Biochemist: What does the starting design look like, and how does it sit? The target is a DUF2089 domain-containing protein, and the design is a 94-residue minibinder.

Target: MKKDDVPDWILSLELEEVEFVKKFIVSSGSLKELAKHYDVSYPTVRIRVDRIIQKIEVNEKIENEPFITYIKQMAIEDRITIEDAKKIIGKYRLERGNNE

Starting binder: NALLKAFKDYAKAAIKRQQSLIKMAVKNGVDLSSEAGDIQEKGKEYKKVLSDAMDKLRDSVKKGEISQKDVNDAQDMYEYVQFNQKRLILLTLD

Predicted structure:
Amino acid sequence: MKKDDVPDWILSLELEEVEFVKKFIVSSGSLKELAKHYDVSYPTVRIRVDRIIQKIEVNEKIENEPFITYIKQMAIEDRITIEDAKKIIGKYRLERGNNE
Amino acid sequence: NALLKAFKDYAKAAIKRQQSLIKMAVKNGVDLSSEAGDIQEKGKEYKKVLSDAMDKLRDSVKKGEISQKDVNDAQDMYEYVQFNQKRLILLTLD
């Protein structure tokens, strides 16, 4: 399998999360075995599984526009409102499209 | 420990609310723009309440009242709340 053939949902996972998925499969889905392996409680394992499931289900393309990434990060950090972030990103995209 | 239980109950409620909104956006295609203000305000609340409680939980470990495993589990829950909040903001921006 070439690197370019790797599904986006795999690329969205960190290396530790990929290892967790592998361990989950090897354990035949036993959350109790995962809890023992990682030395954490059963609810903690369930939270980690849910986090990975959400990454897979919320399939976002990898953002490679540094300016847009910066504005999104400002909203995540509560430095600007989501409404202002949307306006800034929208104006940026319009300006870029006008310069084609 | 009463603080640990309160922390977990609050974090579970936060996660449940966040997951409901994520499902609305992802599975039902609901535009979260009208919820944007509430999403950010709740995120600020979660961060303050849970981070303050985490500081107290770490002190409880030093006093021998709860285990380090309990604190690690609580930290994992807080990180999940933070992860869900990041996802909600990104979903709302799209």
């Amino acid at each position: 399998m070439k690197k370019d053939d790797v599904p986006d949902w795999i690329l969205s996972l960190e290396l530790e999360e990929v290892e967790f998925v592998k361990k989950f499969i090897v354990s035949s889905g036993s959350l109790k075995e995962l809890a023992k392996h990682y030395d954490v409680s059963y609810p903690t394992v369930r939270i980690r599984v849910d986090r990975i499931i959400q990454k897979i289900e919320v399939n976002e393309k990898i953002e490679n526009e540094p300016f847009i990434t910066y504005i999104k990060q400002m909203a995540i950090e509560d430095r600007i409102t989501i409404e202002d972030a949307k306006k800034i990103i929208g104006k940026y995209r319009l300006e870029r499209g006008n310069n084609e | 420990n009463a603080l640990l239980k309160a922390f977990k109950d609050y974090a579970k409620a936060a996660i449940k609310r966040q997951q409901s909104l994520i499902k609305m956006a992802v599975k039902n295609g609901v535009d979260l723009s009208s919820e944007a203000g509430d999403i950010q305000e709740k995120g600020k609340e979660y961060k303050k309440v849970l981070s303050d409680a985490m500081d107290k939980l770490r002190d409880s470990v030093k006093k021998g009242e709860i285990s380090q495993k309990d604190v690690n589990d609580a930290q994992d829950m807080y990180e999940y709340v933070q992860f869900n909040q990041k996802r909600l903001i990104l979903l709302t921006l799209d």

Structural biologist: All the structures and binding effects here come from computation, not measurement. Binder helix 3 supplies most of the interface. Its Lys69, Asp73 and Asp76 make polar contacts, Tyr80 and Phe83 lie along a target helix, and Ile89, Leu90 and Leu93 cover a hydrophobic patch around target Ile76 and Ile82. From helix 2, binder Gln40 reaches the target's backbone.

Biochemist: What happens with D73N and T92E in the binder?

Structural biologist: They score level with the parent, meaning the best design so far, and are not kept. Binder Asp73 hydrogen-bonds to target Ser41 and Thr44, whereas asparagine only grazes Ser41. Binder Glu92 still rests on target Ile82 and adds a salt bridge to target Lys86. Loss and gain may cancel.

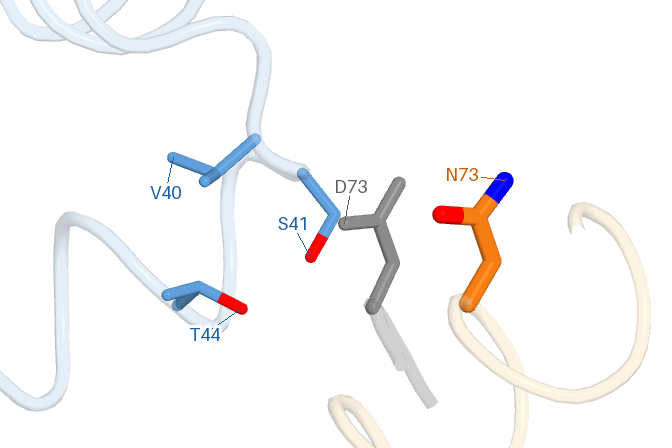
D73N, with the old side chain gray, the new one orange, and target Val40, Ser41 and Thr44 blue. In every panel, a dashed line is a polar contact in that particular model; the discussion ignores those that don't recur across predictions.

Biochemist: And Q40I with L91R?

Structural biologist: That pair scores below the parent. Binder Gln40 hydrogen-bonds to the backbone of target Ala75, Ile80 and Ile82, which an isoleucine side chain cannot do, and the variant has no reliable placement. Binder Leu91 has no lasting target contact, so I suspect the lost amide, though neither edit is isolated.

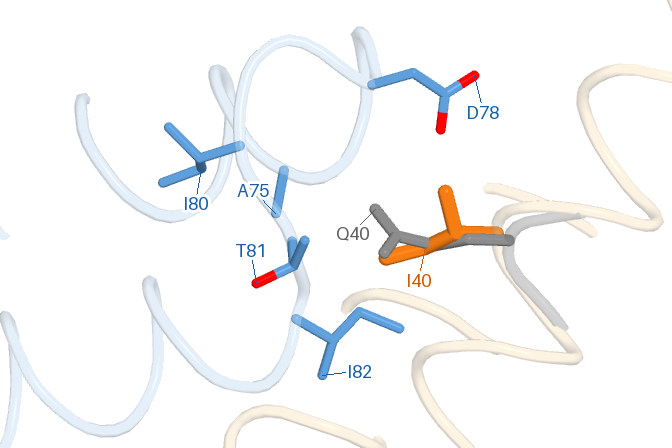
Q40I laid onto the parent's pose, near target Ala75, Ile80 and Ile82.

Biochemist: How do F83Q and I89M fare?

Structural biologist: They score below the parent. The binder's Phe83 ring lies against target Arg51, Gln54 and Lys55, while glutamine just brushes Lys55. Binder Met89 keeps target Ile76 and Ile82 but loses Ala75. New contacts from binder helix 1 apparently do not repay the lost packing.

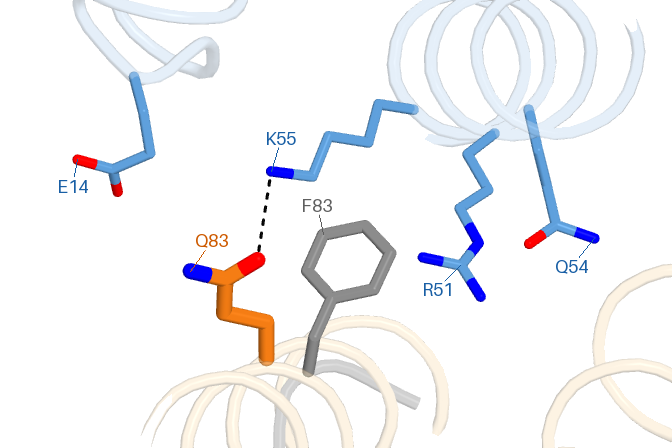
F83Q beside target Arg51, Gln54 and Lys55.

Biochemist: What about V26I?

Structural biologist: It scores about the same, so the parent stays. Neither side chain at this helix 1 position holds a contact with the target, so the extra carbon probably has little to do.

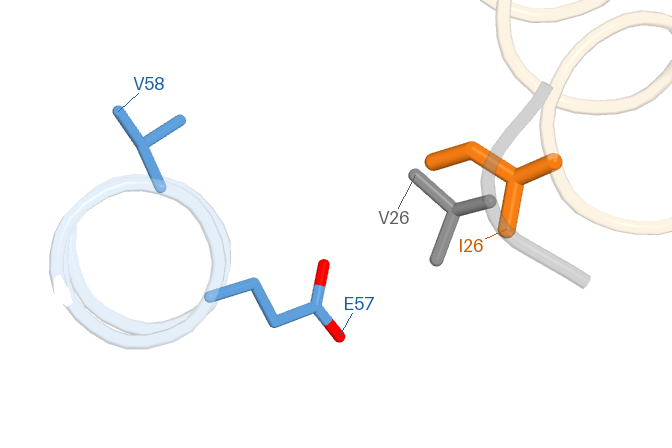
V26I with target Glu57 and Val58.

Biochemist: Suppose the edits are D76N and R87F.

Structural biologist: Then the design scores below the parent. Neutral Asn76 on the binder still touches target Thr44 but gives up the salt bridge to Arg48. Binder Phe87 settles against target Val58, which arginine hardly reaches. The lost charge pair may outweigh that packing.

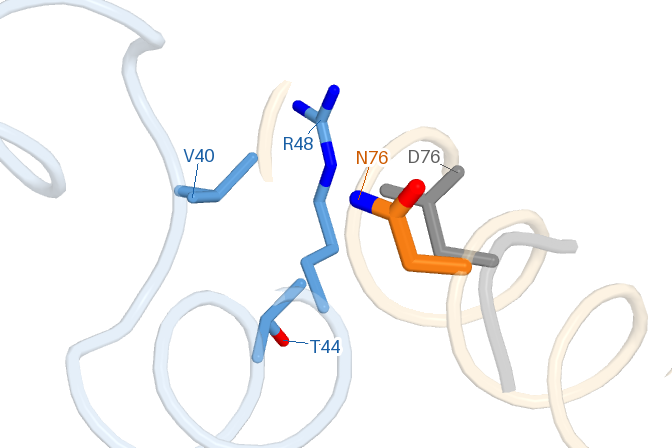
D76N near target Val40, Thr44 and Arg48.

Biochemist: What does Y80K do?

Structural biologist: It scores below the parent. Binder Tyr80 sits against target Ile47, Asp50 and Arg51. Lysine finds no stable partner, the binder shifts, and contacts with target Val40 and Thr44 disappear. A flexible cation probably suits this spot poorly, between an isoleucine and an arginine.

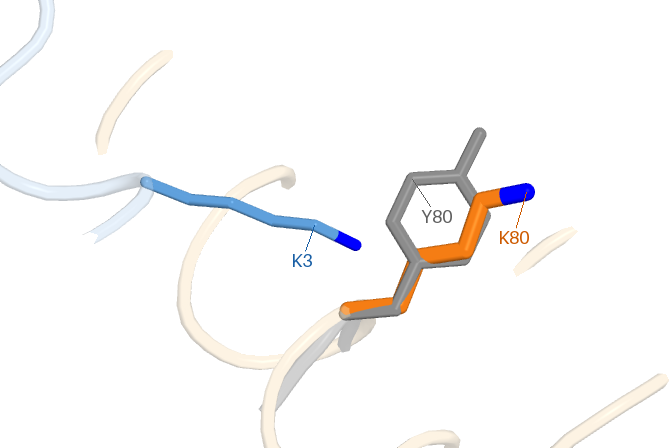
Y80K with target Lys3, the old binder laid onto the new pose.

Biochemist: And K44R?

Structural biologist: This step roughly ties with the parent and is left behind. On binder helix 2, arginine keeps lysine's contact with target Asp78 and adds a salt bridge. Water competes for such charges, which may explain why it brings no clear gain.

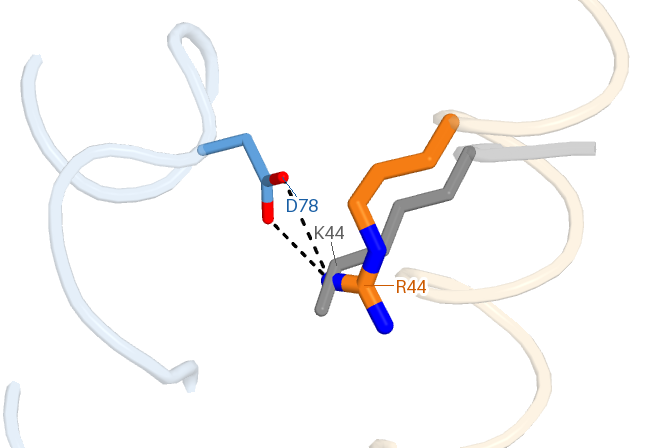
K44R beside target Asp78.

Biochemist: How about K44S together with D73Y?

Structural biologist: They score on a par with the parent, which stays. Binder Ser44 scarcely reaches target Asp78, and binder Tyr73 trades aspartate's hydrogen bonds for packing against target Pro43 and Thr44. Both positions seem fairly tolerant.

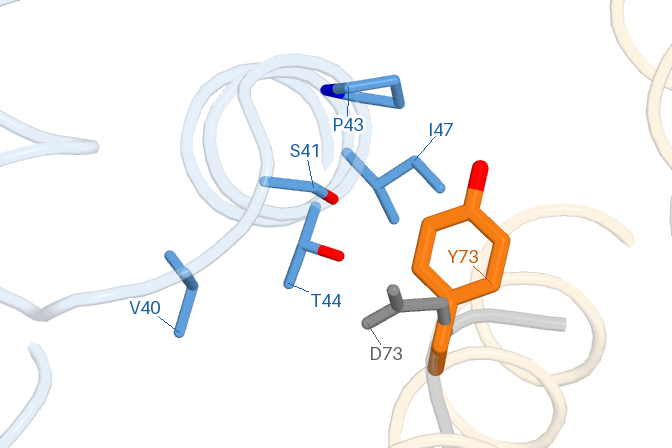
D73Y among target Ser41, Pro43 and Thr44.

Biochemist: What comes of F83R and L90E?

Structural biologist: The result scores below the parent, and its position on the target is uncertain. Binder Arg83 would put positive charge where phenylalanine meets target Arg51 and Lys55. Binder Glu90 would put a carboxylate where leucine meets target Lys72 and Ile76. Either could be responsible.

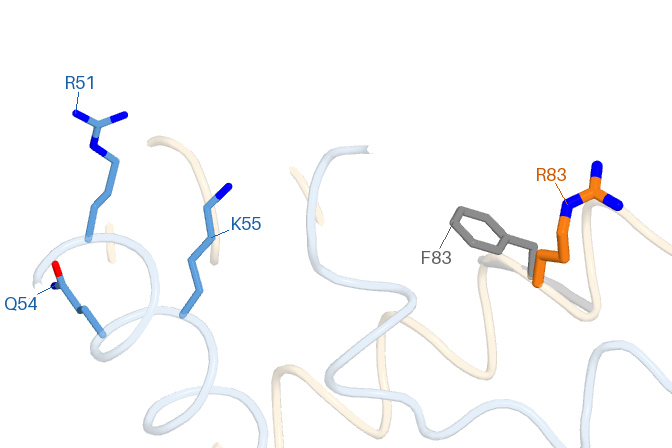
F83R with target Arg51, Gln54 and Lys55.

Biochemist: And S33Q with K86R?

Structural biologist: The score is essentially unchanged, so neither is kept. Binder Gln33 preserves serine's hydrogen bond to the target's Lys86 and adds packing there. At the binder's own position 86, arginine stays on target Ile76 and gains a hydrogen bond to target Gln73. Extra contacts need not improve a design.

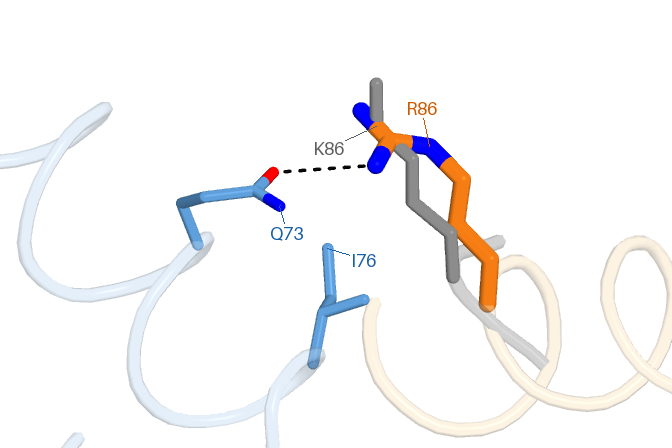
Binder K86R beside target Gln73 and Ile76.

Biochemist: Where do M77T and Y80L land?

Structural biologist: They score above the parent, and both carry forward. Binder Thr77 nestles against target Ile47, which methionine only skims, and binder Leu80 retains tyrosine's partners, target Ile47, Asp50 and Arg51. Elsewhere, binder Glu79, Arg87 and Leu90 pick up target Arg51, Glu57 and Val58 respectively, though binder Asp76 and Phe83 lose some packing. The smaller side chains may together let helix 3 seat better.

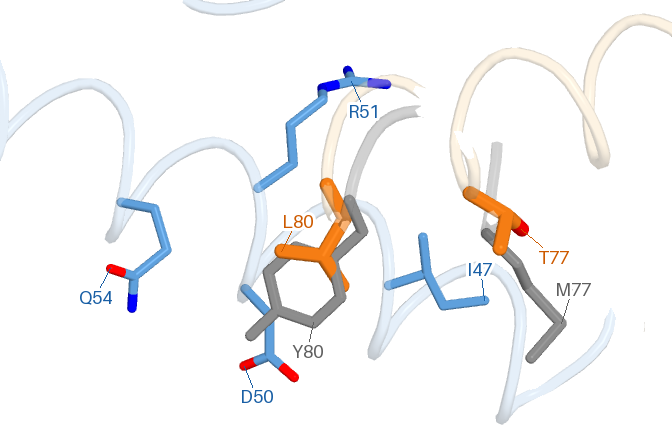
Y80L and M77T with target Ile47, Asp50, Arg51 and Gln54.

Biochemist: On that parent, what do K56A and K86Q do?

Structural biologist: They score above it, giving a new parent. Binder Gln86 keeps lysine's contact with target Ile76 and adds Val58, while binder Leu90 gains target Ile62. A neutral side chain may fit these hydrophobic neighbours better. Binder position 56 has no persistent target contact either way, but alanine could stabilize helix 2, so the credit cannot be divided.

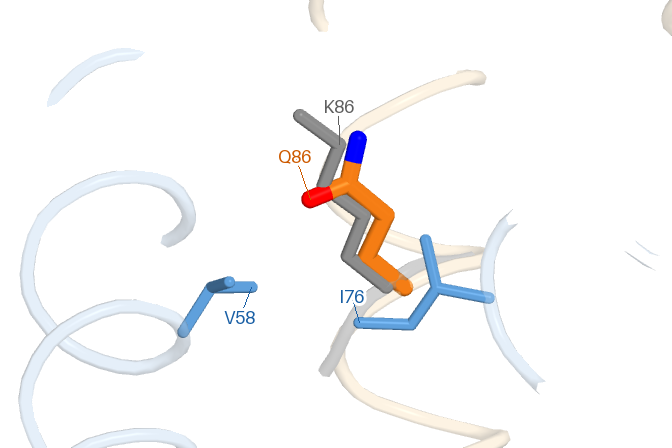
Binder K86Q with target Val58 and Ile76.

Biochemist: What about D76E and L80K?

Structural biologist: That step scores far below the parent. Binder Asp76 now forms salt bridges with target Arg48 and Arg51, and binder Leu80 rests on target Asp50 and Arg51. Neither replacement keeps a steady hold. Glutamate's extra length may spoil the pairing, but lysine at 80 is already harmful alone and could explain much of the drop.

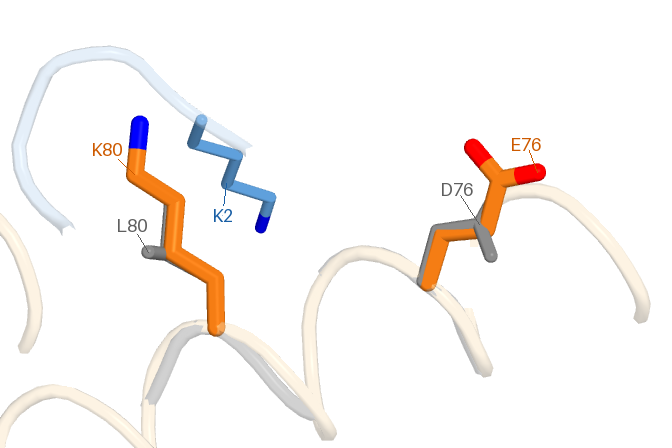
L80K and D76E with target Lys2, the old binder laid onto the new pose.

Biochemist: How does R87Y compare?

Structural biologist: It scores above the parent and is carried forward. Binder Arg87 has a hydrogen bond to target Gln54 and a salt bridge to Glu57. Tyrosine gives up both and lies against target Glu57 and Lys61, while binder Asn84 takes over bonding to target Gln54. The ring plausibly covers the carbon portions of those charged side chains without bringing positive charge near the lysine.

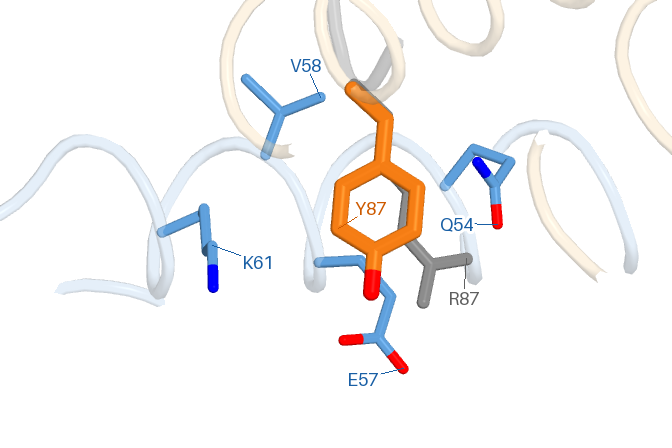
R87Y among target Gln54, Glu57, Val58 and Lys61.

Biochemist: And L90E by itself?

Structural biologist: It scores far below the parent. Binder Leu90 is by now surrounded by target Val58, Lys61, Ile62, Lys72 and Ile76, and with glutamate no dependable pose emerges. Burying a carboxylate in this largely hydrophobic site probably costs more than the nearby lysines can return.

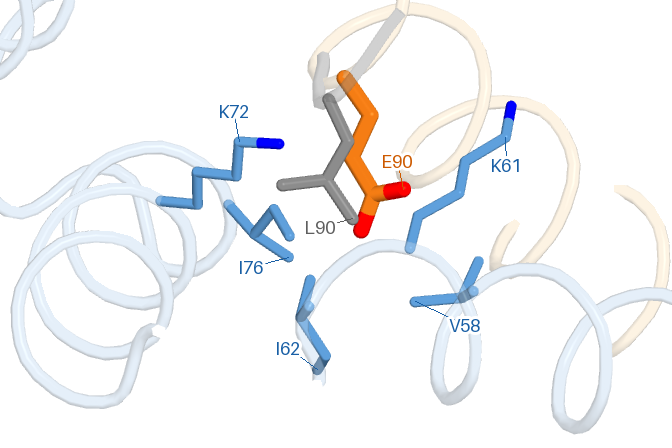
L90E with target Val58, Lys61, Ile62, Lys72 and Ile76.

Biochemist: What happens with K44Y and T92E?

Structural biologist: Together they score below the parent. Binder Tyr44 makes only glancing contact with target Asp78, where lysine packs. Binder Glu92 stays on target Ile82, this time without a salt bridge. Both positions accept changes in earlier steps, and these small differences do not clearly explain the drop.

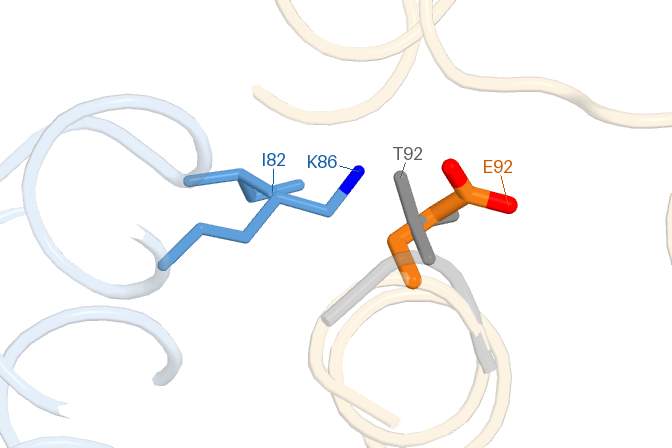
T92E near target Ile82 and Lys86.

Biochemist: And D76I with L90K?

Structural biologist: This variant scores far below the parent and cannot be placed with confidence. Binder Ile76 cannot form aspartate's salt bridges to target Arg48 and Arg51. Binder Lys90 would bring charge into leucine's hydrophobic site, close to target Lys61 and Lys72. Both edits may contribute.

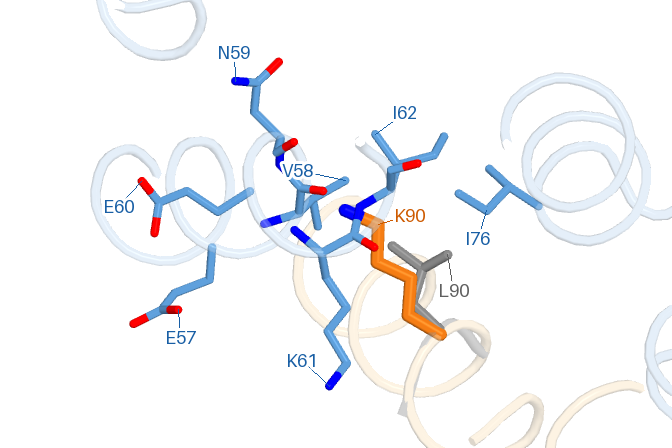
L90K laid onto the parent's pose, near target Val58, Lys61, Ile62 and Ile76.

Biochemist: How do Q40T and D76H do?

Structural biologist: They score far below the parent, leaving the pose unresolved. Threonine is probably too short to reproduce binder Gln40's bonds to the target backbone, and histidine lacks the negative charge that binder Asp76 offers the target arginines. Their effects cannot be separated here.

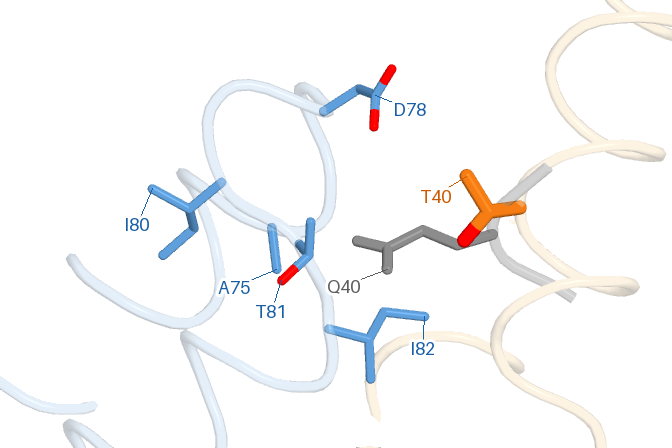
Q40T beside target Ala75, Ile80, Thr81 and Ile82.

Biochemist: What about Y87L and D94N?

Structural biologist: That pair scores far below the parent, with no trustworthy placement. Leucine removes the binder ring lying against target Glu57 and Lys61, and asparagine removes the salt bridge from the binder's terminal Asp94 to that same lysine. Disturbing both contacts at once may explain the size of the loss.

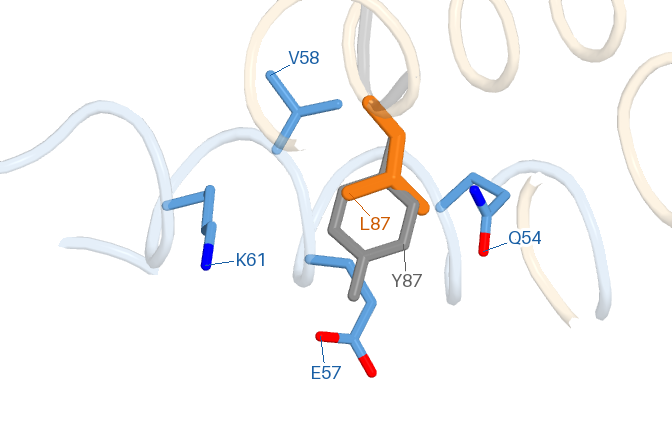
Y87L laid onto the parent's pose, near target Glu57, Val58 and Lys61.

Biochemist: Which design is best overall?

Structural biologist: The one carrying K56A, M77T, Y80L, K86Q and R87Y. It scores far above the starting design, and its interface is predicted with confidence.

Final binder: NALLKAFKDYAKAAIKRQQSLIKMAVKNGVDLSSEAGDIQEKGKEYKKVLSDAMDALRDSVKKGEISQKDVNDAQDTYELVQFNQQYLILLTLD

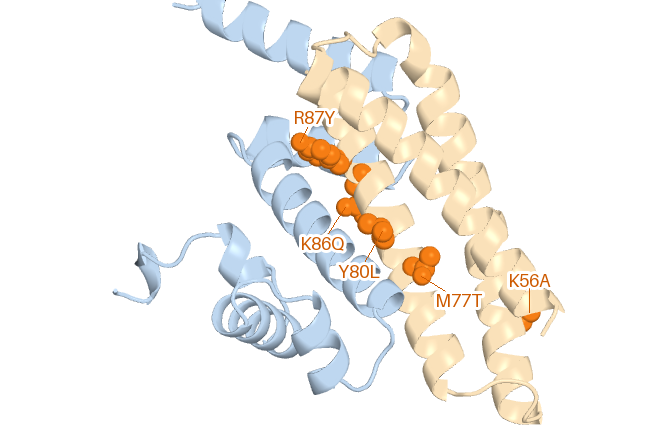
The final complex, with the target pale blue, the binder pale orange, and side chains that differ from the start as orange spheres.

Biochemist: So what does this target want from a binder?

Structural biologist: The predictions favor a helix with a largely nonpolar face. Binder Leu90 fills the site formed by target Val58, Ile62 and Ile76, with binder Ile89 and Leu93 continuing onto target Ile82. Along that binder face, they favor leucine at 80 paired with threonine at 77, phenylalanine at 83, tyrosine at 87, and neutral glutamine at 86, seen alongside alanine at 56.

They also favor keeping the binder's polar anchors: Gln40 for the target backbone, Asp76 for target Arg48 and Arg51, and perhaps Asp94 for target Lys61, although that evidence comes from paired edits. Binder positions 26, 33, 44 and 73 accept some changes without gain. The clearest things to avoid are lysine at 80 and glutamate at 90, where a charge replaces nonpolar packing.